# Residue Replacements in a Minibinder against a Universal Stress Protein

## The target and its site

The target is a universal stress protein from Actinoallomurus; the sequence shown may be only one domain of it. Proteins of this family are widespread in bacteria, where many help cells to withstand stress. The binder is a minibinder of 83 residues.

Target sequence: MTGDAPSNGEPAPILVGIDESPARTAALRWAVDQARRQGSRLRVVHAWELGPGEAAVLSHDEREQRRKAVVAGCRASIEEVLSRCAPDVAADIEILEGPAGPVLVELARNASLLVLATHDRPGRRRLTAQSVGHYCLSYASCPVVMVPGKPPDDEPPAPES

Starting binder sequence: MSRKVFEVRFPDDDDTTIYLPAENYEDGDEISIFVPGRDGSDGEVKFRIVKEGDELVIKIVELDPGIEDPDDIEVKTYDLDDL

Structure prediction before any mutation:
């Protein structure tokens, strides 16, 4: 899927939205493979927010310092994963402050795909009504890909009953 | 306001599922998605949006040879609120 107004003739990027859970690896791998096949760039996006308590007490300068620390830490973590699984794919990493659903939906306006990990339990649920995935599915202007994450090795699957 | 989506599910790719907002598509639009095939090769699946009566549906129209069983790829259209 190509963009309507390409600036240099390249396909629109694939957007992958991640959190810090282990499920992010599956979504990243899928998005990398797809970007490689399409010749698309990858945009890896992590949206974060200050907790309500922090938002109430931090000054403007303290918020900026917090933002820089979050950006540096998250970028380093994502770069490590990408260096192992996607050294050959052009990727941009963006650590953005804001609620994940709205941030991703806005960025999706210029993306060919929005790729997300789902935290589904095997066998039942597709999405929760309040999940970032459900929000993106409701409002994103591009296709949304849900990649199931595997449960952590040390944690049993949730009960089905 | 509910949204209609085309849902494409790939059982052979660990149930990865792609949702396409139906309002963004018109009769005759084509979409290509690459998936791993059962034999380990990567393949392109091409879909076409087709108007049937008053509704748009998504259909598979082309598969690379590395994809062994097109009938395992599930496509449907539904209202998101029925999720």
């Amino acid at each position: 899927m190509t963009g309507d107004a390409p600036s240099n003739g390249e396909p629109a990027p694939i957007l992958v939205g991640i959190d810090e859970s282990p499920a992010r690896t599956a979504a990243l791998r899928w998005a990398v493979d797809q970007a490689r096949r399409q010749g698309s760039r990858l945009r890896v996006v992590h949206a974060w927010e200050l907790g309500p308590g922090e938002a109430a007490v931090l000054s403007h300068d303290e918020r900026e310092q917090r933002r820089k620390a979050v950006v540096a830490g998250c970028r380093a973590s994502i770069e490590e994963v990408l260096s192992r699984c996607a050294p050959d794919v052009a990727a941009d990493i963006e650590i953005l402050e804001g609620p994940a659903g709205p941030v991703l939906v806005e960025l999706a306006r210029n993306a060919s795909l929005l790729v997300l990990a789902t935290h589904d339990r095997p066998g039942r649920r597709r999405l929760t009504a309040q999940s970032v995935g459900h929000y993106c599915l409701s409002y994103a202007s591009c296709p949304v890909v849900m990649v199931p994450g595997k449960p952590p090795d040390d944690e049993p699957p949730a009960p089905e009953s | 306001m509910s949204r209609k989506v085309f849902e494409v599910r790939f059982p052979d790719d660990d149930d990865t599922t792609i949702y396409l907002p139906a309002e963004n598509y018109e009769d005759g639009d084509e979409i290509s998605i690459f998936v791993p095939g059962r034999d380990g090769s990567d393949g392109e699946v091409k879909f076409r949006i087709v108007k049937e009566g008053d509704e748009l549906v998504i259909k598979i129209v082309e598969l690379d040879p590395g994809i062994e069983d097109p009938d395992d790829i599930e496509v449907k259209t539904y209202d998101l609120d029925d999720l």

All structures and outcomes described here are computed, not measured, and real binding may differ.

The site centres on a target strand running from Val144 to Pro148, a largely nonpolar stretch with backbone groups available for pairing. Beside it lie a helix carrying the target's Trp30, Asp33, Gln34 and Arg37, a second helical segment from His134 to Tyr139, and loops that include Arg126 and the run from Ala140 to Pro143.

In the starting design, the binder's second strand pairs with the target strand: binder Thr17 with target Met146, and binder Tyr19 with target Val144, backbone to backbone. Binder Thr16 and Ile18 pack on target Trp30. The side chain of binder Arg3 hydrogen-bonds to the target backbone at Leu137, Ser138 and Ala140, while binder Leu80 covers target Leu137 and Ser138. Binder Asp42 forms a salt bridge with target Arg37. This design is the first baseline.

## Trial 1: D15N + T17I + N24Q + G43V

In the baseline, binder Asp15 only grazes target Met146 and Pro148, and Thr17 pairs through its backbone with target Met146. The side chain of Asn24 hydrogen-bonds to the backbone of target Ser141, and Gly43 has no steady contact.

There is reason to expect that D15N + T17I + N24Q + G43V makes binding to the target much weaker. The baseline is unchanged. In the model, Ile17 packs on target Pro148 but loses the backbone pairing with Met146, and binder Asp13 loses its hydrogen bond to target Trp30. Gln24 still finds the loop, through the backbone of Ala140. The lost strand pairing is a plausible cost, though four replacements came together.

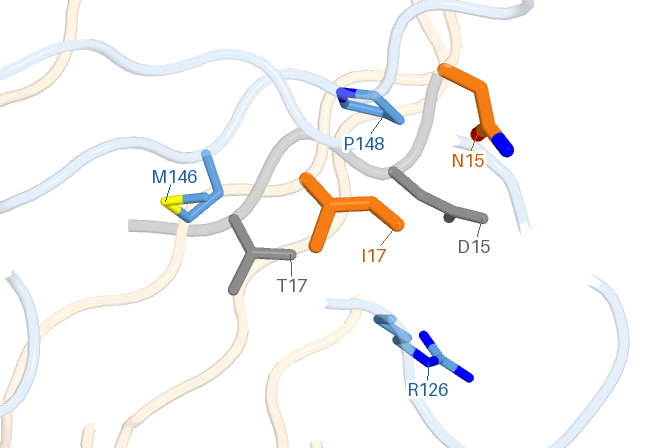
Close-up of T17I and D15N, with the old side chains in gray, the new ones in orange, and the target's Arg126, Met146 and Pro148 in blue. Here and below, any dashes link polar atoms that lie close in one sampled model; the text counts only contacts that most of the models share.

## Trial 2: E7D + I18Y + N24Y + L80F

Binder Glu7 has no steady contact in the baseline. Ile18 packs on target Trp30 and Val145, Asn24 hydrogen-bonds to the backbone of target Ser141, and Leu80 packs on target Leu137 and Ser138.

Seemingly, the predicted affinity of the E7D + I18Y + N24Y + L80F variant for the target is far lower than that of the baseline, which is retained. The model finds no reliable placement for this binder, so no new contacts can be read. Two added tyrosines and a phenylalanine may be too bulky for their places, but the replacements cannot be separated.

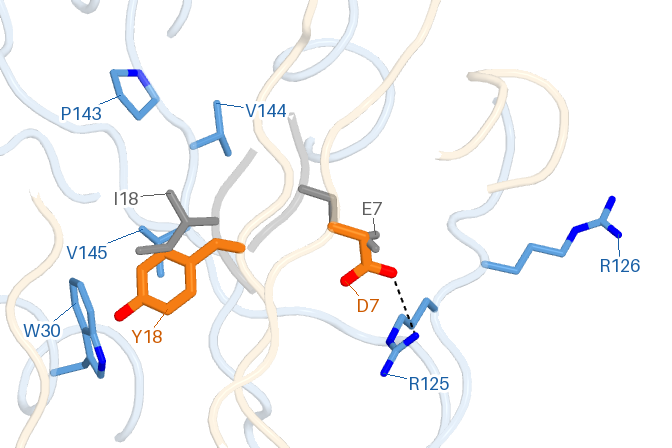
Close-up of I18Y and E7D, with the target's Trp30, Arg125, Arg126, Pro143, Val144 and Val145.

## Trial 3: D13Y + T16I + D42S + G43A

Here binder Asp13 starts with a hydrogen bond to target Trp30, on which Thr16 also packs. Asp42 packs on target Arg37 and forms a salt bridge with it; Gly43 touches nothing steadily.

For predicted binding to the target, D13Y + T16I + D42S + G43A is roughly neutral, and the baseline stays as it was. Tyr13 has no steady contact, but Ile16 reaches target Trp30, Val145 and Val147. Ser42 keeps a hydrogen bond to target Arg37 without the charge. The broader nonpolar contact of Ile16 may offset the polar losses.

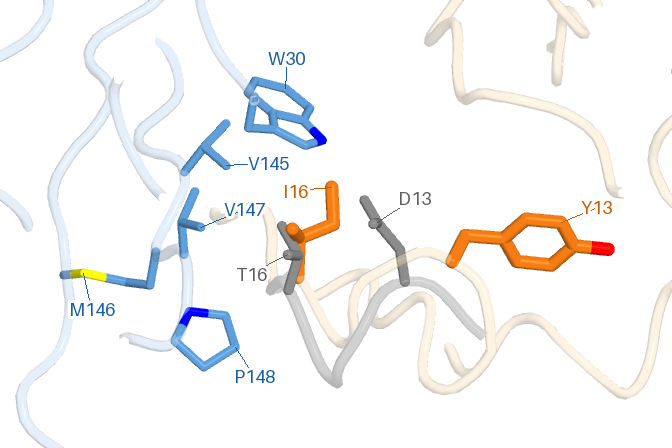
Close-up of T16I and D13Y, with the target's Trp30, Val145, Met146, Val147 and Pro148.

## Trial 4: D13Y + T17I + D81E

Binder Asp13 again begins with its hydrogen bond to target Trp30, and Thr17 with its backbone pairing to target Met146. Asp81 has no steady contact.

When D13Y + T17I + D81E is introduced, the modelled complex with the target is much weaker. The baseline does not change. Ile17 keeps the backbone pairing this time, while Tyr13 and Glu81 make no steady contact. Binder Arg3 loses its hydrogen bond to the backbone of target Leu137. That loss is consistent with a weaker interface, but the contacts do not show which replacement causes it.

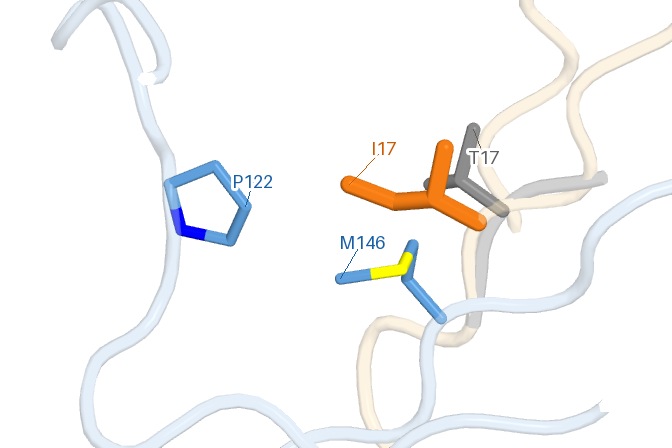
Close-up of T17I, with the target's Pro122 and Met146.

## Trial 5: D13Y + D14G + N24L + D81E

Besides Asp13 with its hydrogen bond to target Trp30, this set alters binder Asp14, which grazes target Pro148 and Lys150, and Asn24, bonded to the backbone of target Ser141. Asp81 remains without steady contact.

It seems that D13Y + D14G + N24L + D81E, when placed in the baseline, is favorable to predicted binding. All four replacements are carried forward as the new baseline. Tyr13 now packs on target Trp30 and hydrogen-bonds to Gln34, and Leu24 packs on target Ser141 and Cys142. Gly14 still grazes Pro148; Glu81 touches nothing steadily. Aromatic contact with Trp30 and nonpolar contact at the loop probably contribute, in shares that remain unknown.

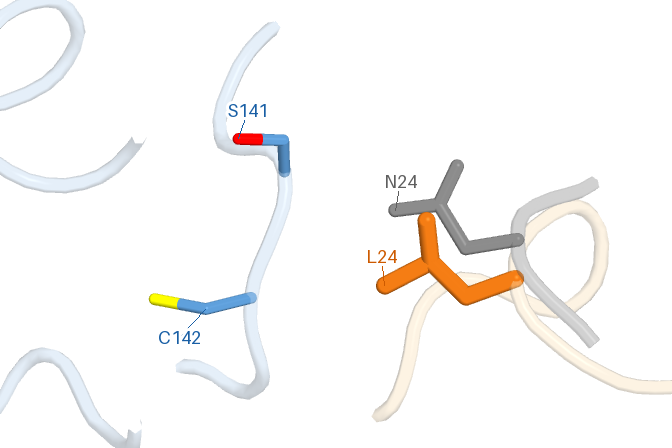
Close-up of N24L, with the target's Ser141 and Cys142.

## Trial 6: R3H + Y13Q

In the new baseline, the side chain of binder Arg3 hydrogen-bonds to the backbone of target Leu137 and Ala140 and packs on Ser138 and Tyr139. Binder Tyr13 packs on target Trp30 and hydrogen-bonds to Gln34.

There is reason to expect that R3H + Y13Q makes binding to the target much weaker. The baseline is kept. His3 only grazes target Ser138, and Gln13 has no steady contact. Binder Ile33 and Phe34 gain packing on target Trp30 and Gln34, evidently without compensating. Histidine is shorter than arginine, which may explain the lost hydrogen bonds.

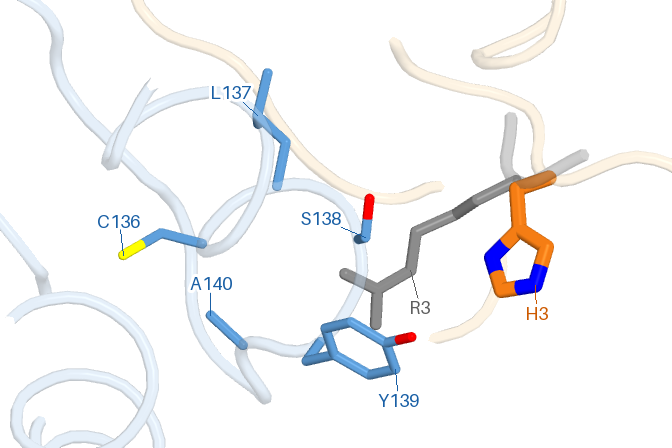
Close-up of R3H, with the target's Cys136, Leu137, Ser138, Tyr139 and Ala140.

## Trial 7: Y13D + T17V

This pair restores aspartate at binder position 13, where Tyr13 contacts target Trp30 and Gln34, and alters Thr17, whose backbone pairs with target Met146.

Seemingly, the Y13D + T17V variant's predicted affinity for the target is about the same as the baseline's, and the baseline stands. Asp13 recovers a hydrogen bond to target Trp30, and Val17 preserves the backbone pairing. Valine is close to threonine in size, which fits the small effect.

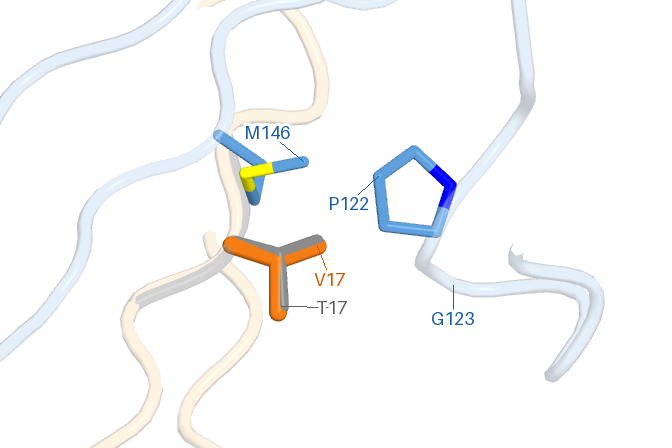
Close-up of T17V, with the target's Pro122, Gly123 and Met146.

## Trial 8: P21E + V35M

Binder Pro21 packs on target Cys142, and binder Val35 lightly touches target Arg37.

For predicted binding to the target, P21E + V35M is strongly detrimental. The baseline is not replaced. No dependable placement emerges from the model, so the new side chains have no contacts to interpret. Glutamate puts a negative charge where proline offered a nonpolar surface, a possible cause that this pair cannot isolate.

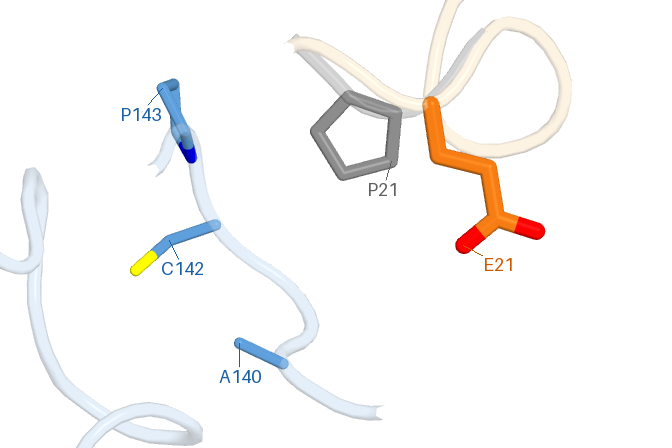
Close-up of P21E, with the target's Ala140, Cys142 and Pro143.

## Trial 9: R3A + Y19F + L24M + V35L

Binder Arg3 holds the target backbone at Leu137 and Ala140. Tyr19 packs on target Leu137 and Met146 and pairs through its backbone with Val144. Leu24 packs on target Ser141 and Cys142, and Val35 lightly touches Arg37.

When R3A + Y19F + L24M + V35L is introduced, the modelled complex with the target is much weaker, and the baseline remains in place. The binder's position is again too uncertain to give contacts. Alanine cannot make the hydrogen bonds of the arginine side chain, which is a likely part of the loss; the other three replacements may also matter.

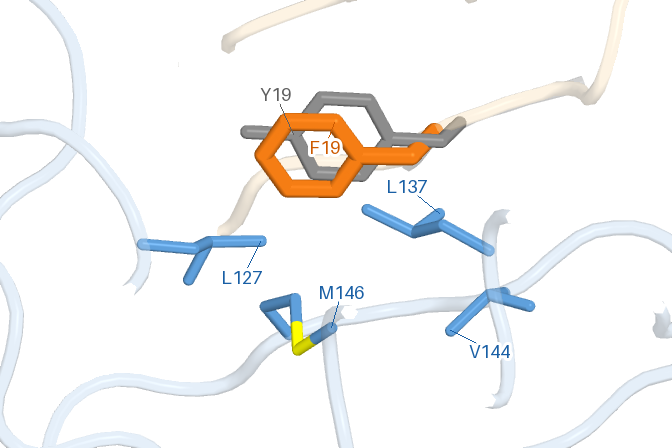
Close-up of Y19F, with the target's Leu127, Leu137, Val144 and Met146.

## Trial 10: T16V + I18L

Binder Thr16 both hydrogen-bonds to and packs on target Trp30. Ile18, its neighbour but one, packs on target Trp30 and Val145.

It seems that T16V + I18L, when placed in the baseline, is favorable to predicted binding, and both replacements enter the new baseline. Val16 packs on target Trp30 and Val147, while Leu18 keeps only Val145. Elsewhere, binder Val5 gains packing on target Leu137, Ile33 on Trp30 and Phe34 on Gln34, as Tyr13 leaves Trp30. Valine is nonpolar where threonine is polar, which probably suits this part of the target.

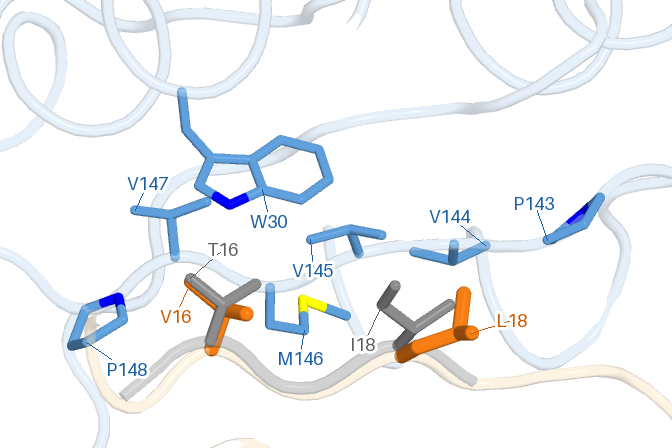
Close-up of T16V and I18L, with the target's Trp30, Pro143, Val144, Val145, Met146, Val147 and Pro148.

## Trial 11: V16T + Y19K + L24F + F34L

Binder Val16 packs on target Trp30 and Val147, Tyr19 on Leu137 and Met146, and Leu24 on Ser141 and Cys142. Phe34 packs on target Gln34, Arg37 and Gln38, and its backbone hydrogen-bonds to Gln34.

There is reason to expect that V16T + Y19K + L24F + F34L makes binding to the target much weaker. The baseline is left as it was. The model gives no trustworthy arrangement. Lysine in place of Tyr19 sets a charge against nonpolar target residues, one plausible problem among four changes.

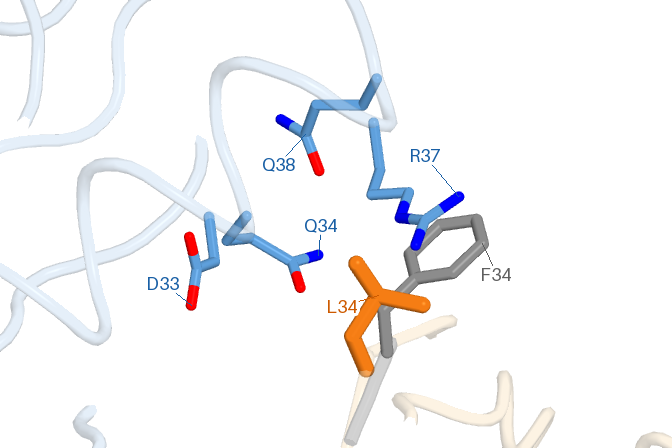
Close-up of F34L, with the target's Asp33, Gln34, Arg37 and Gln38.

## Trial 12: R3Q + L18P + I33V

The side chain of binder Arg3 hydrogen-bonds to the target backbone at Leu137, Ser138 and Ala140. Leu18 packs on target Val145, and Ile33 on target Trp30.

Seemingly, the R3Q + L18P + I33V variant's predicted affinity for the target is far lower than that of the baseline, which is kept. Gln3 only grazes target Ser138, Pro18 still packs on Val145, and Val33 has no steady contact. Binder Val5 also leaves target Leu137, and Phe34 loses its backbone hydrogen bond. Glutamine is shorter than arginine and uncharged, which may account for the loss at position 3.

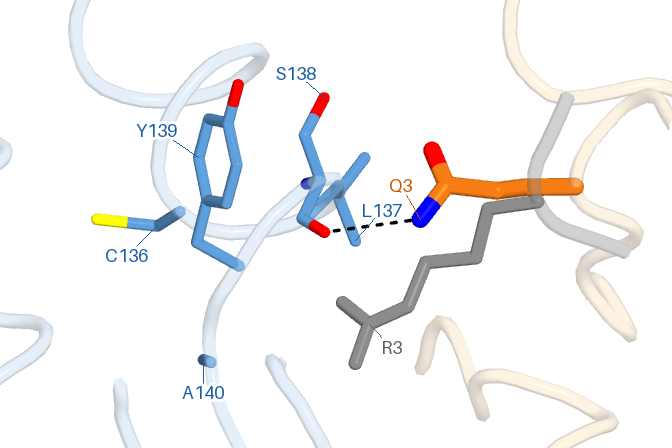
Close-up of R3Q, with the target's Cys136, Leu137, Ser138, Tyr139 and Ala140.

## Trial 13: R9K + L18W

Binder Arg9 grazes target Gly123, and Leu18 packs on target Val145.

For predicted binding to the target, R9K + L18W is about neutral, so the baseline continues. The binder shifts slightly in the model. Trp18 packs on target Trp30, Gln34, Leu113 and Val145, and binder Asp15 gains Pro148, but Val5, Ile33 and Phe34 lose packing on Leu137, Trp30 and Gln34 respectively. Lys9 has no steady contact. The large aromatic side chain apparently gains about as much as the shift costs.

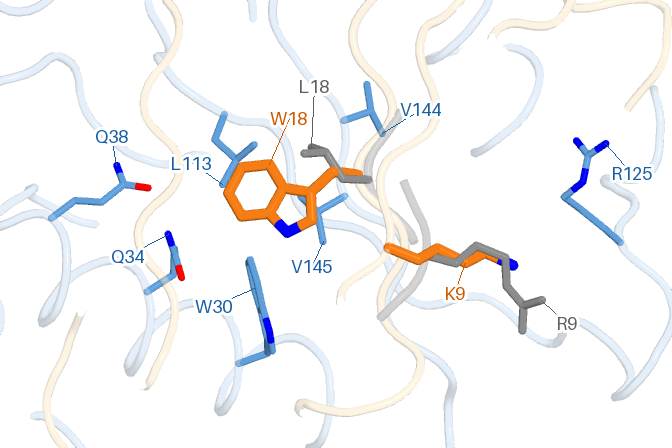
Close-up of L18W and R9K, with the target's Trp30, Gln34, Gln38, Leu113, Arg125, Val144 and Val145.

## Trial 14: V5A + L18A

Both residues are nonpolar: binder Val5 packs on target Leu137, and Leu18 on target Val145.

When V5A + L18A is introduced, the modelled complex with the target is much weaker. The baseline holds. Ala5 has no steady contact and Ala18 only grazes target Val144 and Val145. Binder Leu83 gains Leu137, but Arg3 loses its packing on Ser138 and Tyr139, and Ile33 leaves Trp30. Alanine is probably too small to fill either place.

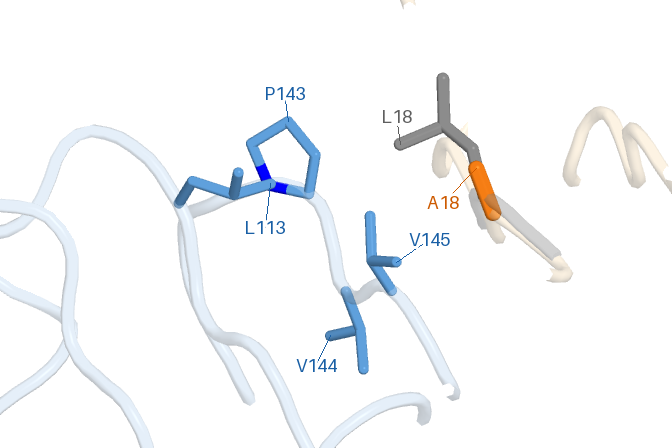
Close-up of L18A, with the target's Leu113, Pro143, Val144 and Val145.

## Trial 15: L20K + K76H

Binder Leu20 packs on target Pro143; Lys76 has no steady contact in this baseline.

It seems that L20K + K76H, when placed in the baseline, is highly unfavorable to predicted binding, and the baseline is unaltered. Lys20 still packs on target Pro143, and His76 touches nothing steadily. Binder Arg9 gains Pro122 and Tyr13 gains Trp30 and a hydrogen bond to Arg37, while Val5 and Phe34 lose Leu137 and Gln34. The contacts do not fully explain so large a drop; a charged lysine against proline is one likely factor.

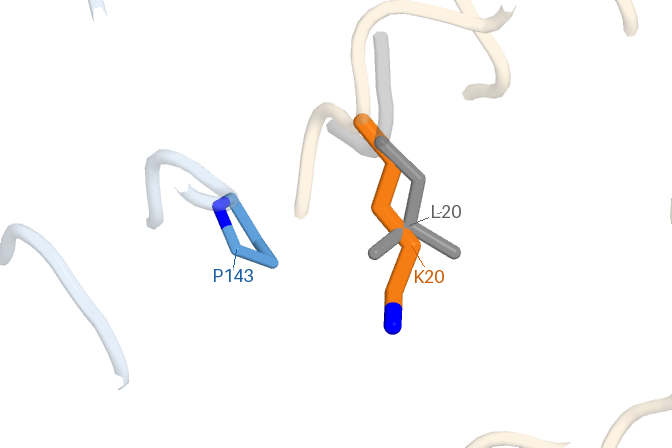
Close-up of L20K, with the target's Pro143.

## Trial 16: L18E + L20V + L24Y + F34I

Four nonpolar contacts are altered: binder Leu18 with target Val145, Leu20 with Pro143, Leu24 with Ser141 and Cys142, and Phe34 with Gln34, Arg37 and Gln38.

There is reason to expect that L18E + L20V + L24Y + F34I makes binding to the target much weaker. The baseline persists. The binder now sits differently: Glu18 forms a salt bridge with target Arg125, Tyr24 packs on Trp30, Val147 and Pro148, and Ile34 pairs through its backbone with Arg125 and Leu127. Val20 only grazes Arg125 and Met146. Losing several large nonpolar side chains may disfavor the original placement.

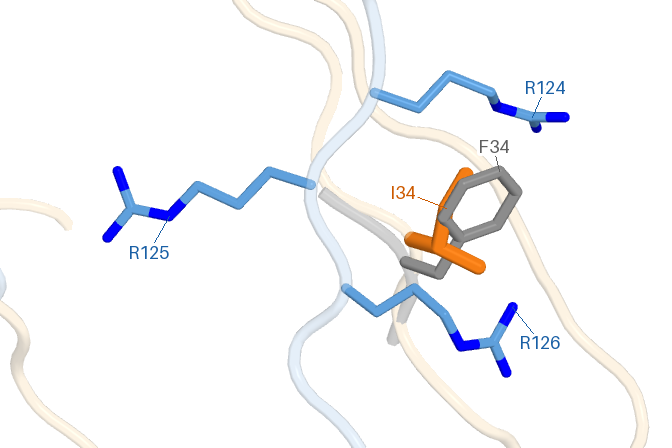
Close-up of F34I, with the old binder laid onto the new pose and the target's Arg124, Arg125 and Arg126.

## Trial 17: D15A + D42S + Y78L

Binder Asp15 grazes target Pro122 and Pro148. Asp42 packs on target Arg37 and forms a salt bridge with it, and Tyr78 has no steady contact.

Seemingly, the D15A + D42S + Y78L variant's predicted affinity for the target is higher than the baseline's, and all three replacements are adopted. Ala15 grazes target Met146, Val147 and Pro148, Ser42 only grazes Asp33, and Leu78 has no steady contact. As the binder shifts, Tyr13 gains Pro148, Thr17 gains Leu137 and Tyr19 gains Val144, while Val5 and Val16 lose their packing. Removing the charge at position 15 may suit its nonpolar surroundings.

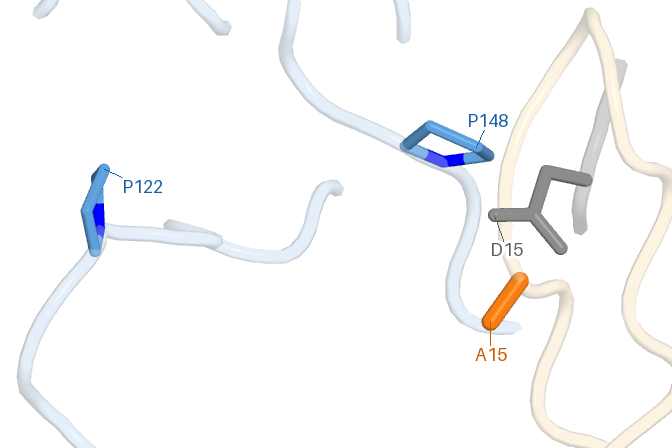
Close-up of D15A, with the target's Pro122 and Pro148.

## The final design

The last baseline is the best design overall, and its predicted binding is far stronger than that of the starting design. It carries D13Y + D14G + D15A + T16V + I18L + N24L + D42S + Y78L + D81E.

Final binder sequence: MSRKVFEVRFPDYGAVTLYLPAELYEDGDEISIFVPGRDGSSGEVKFRIVKEGDELVIKIVELDPGIEDPDDIEVKTLDLEDL

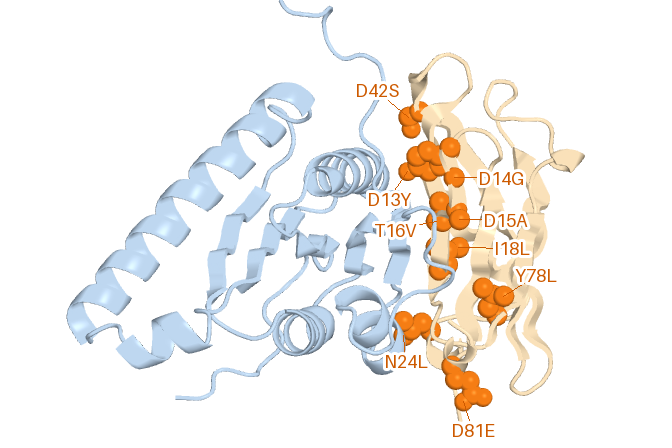
The whole final complex, with the target in pale blue, the binder in pale orange, and the side chains that differ from the start as orange spheres.

## What this target wants from a binder

The predictions favor a binder strand paired with the target strand at Val144 and Met146, with mostly nonpolar side chains around it. At position 17, threonine and valine are tolerated, while isoleucine appears only in much weaker variants. It is the likelier culprit in trial 4, since its companions D13Y and D81E both recur in the improved set of trial 5.

Position 18 favors a sizeable nonpolar side chain: leucine serves well and tryptophan is tolerated, whereas alanine, proline, glutamate and tyrosine all occur in much weaker combinations. At position 16, valine is the favored choice and isoleucine is tolerated. At position 24, leucine facing the target's 141–143 loop belongs to an improved set; glutamine, methionine, phenylalanine and tyrosine do not, though always in company.

Arginine at position 3 deserves protection. Histidine, alanine and glutamine there all accompany large predicted losses, and the two with readable contacts lose its hydrogen bonds to the target backbone. Phe34, Pro21 and Leu20 are also best left alone on present evidence, though none was changed by itself.

Some polar contacts look dispensable. Position 13 accepts aspartate or tyrosine, and the salt bridge from Asp42 to target Arg37 can be given up without a predicted penalty in the sets tried. What to avoid, then, is chiefly new charge or lost bulk against the nonpolar strand and loop, and any change that costs Arg3 its grip.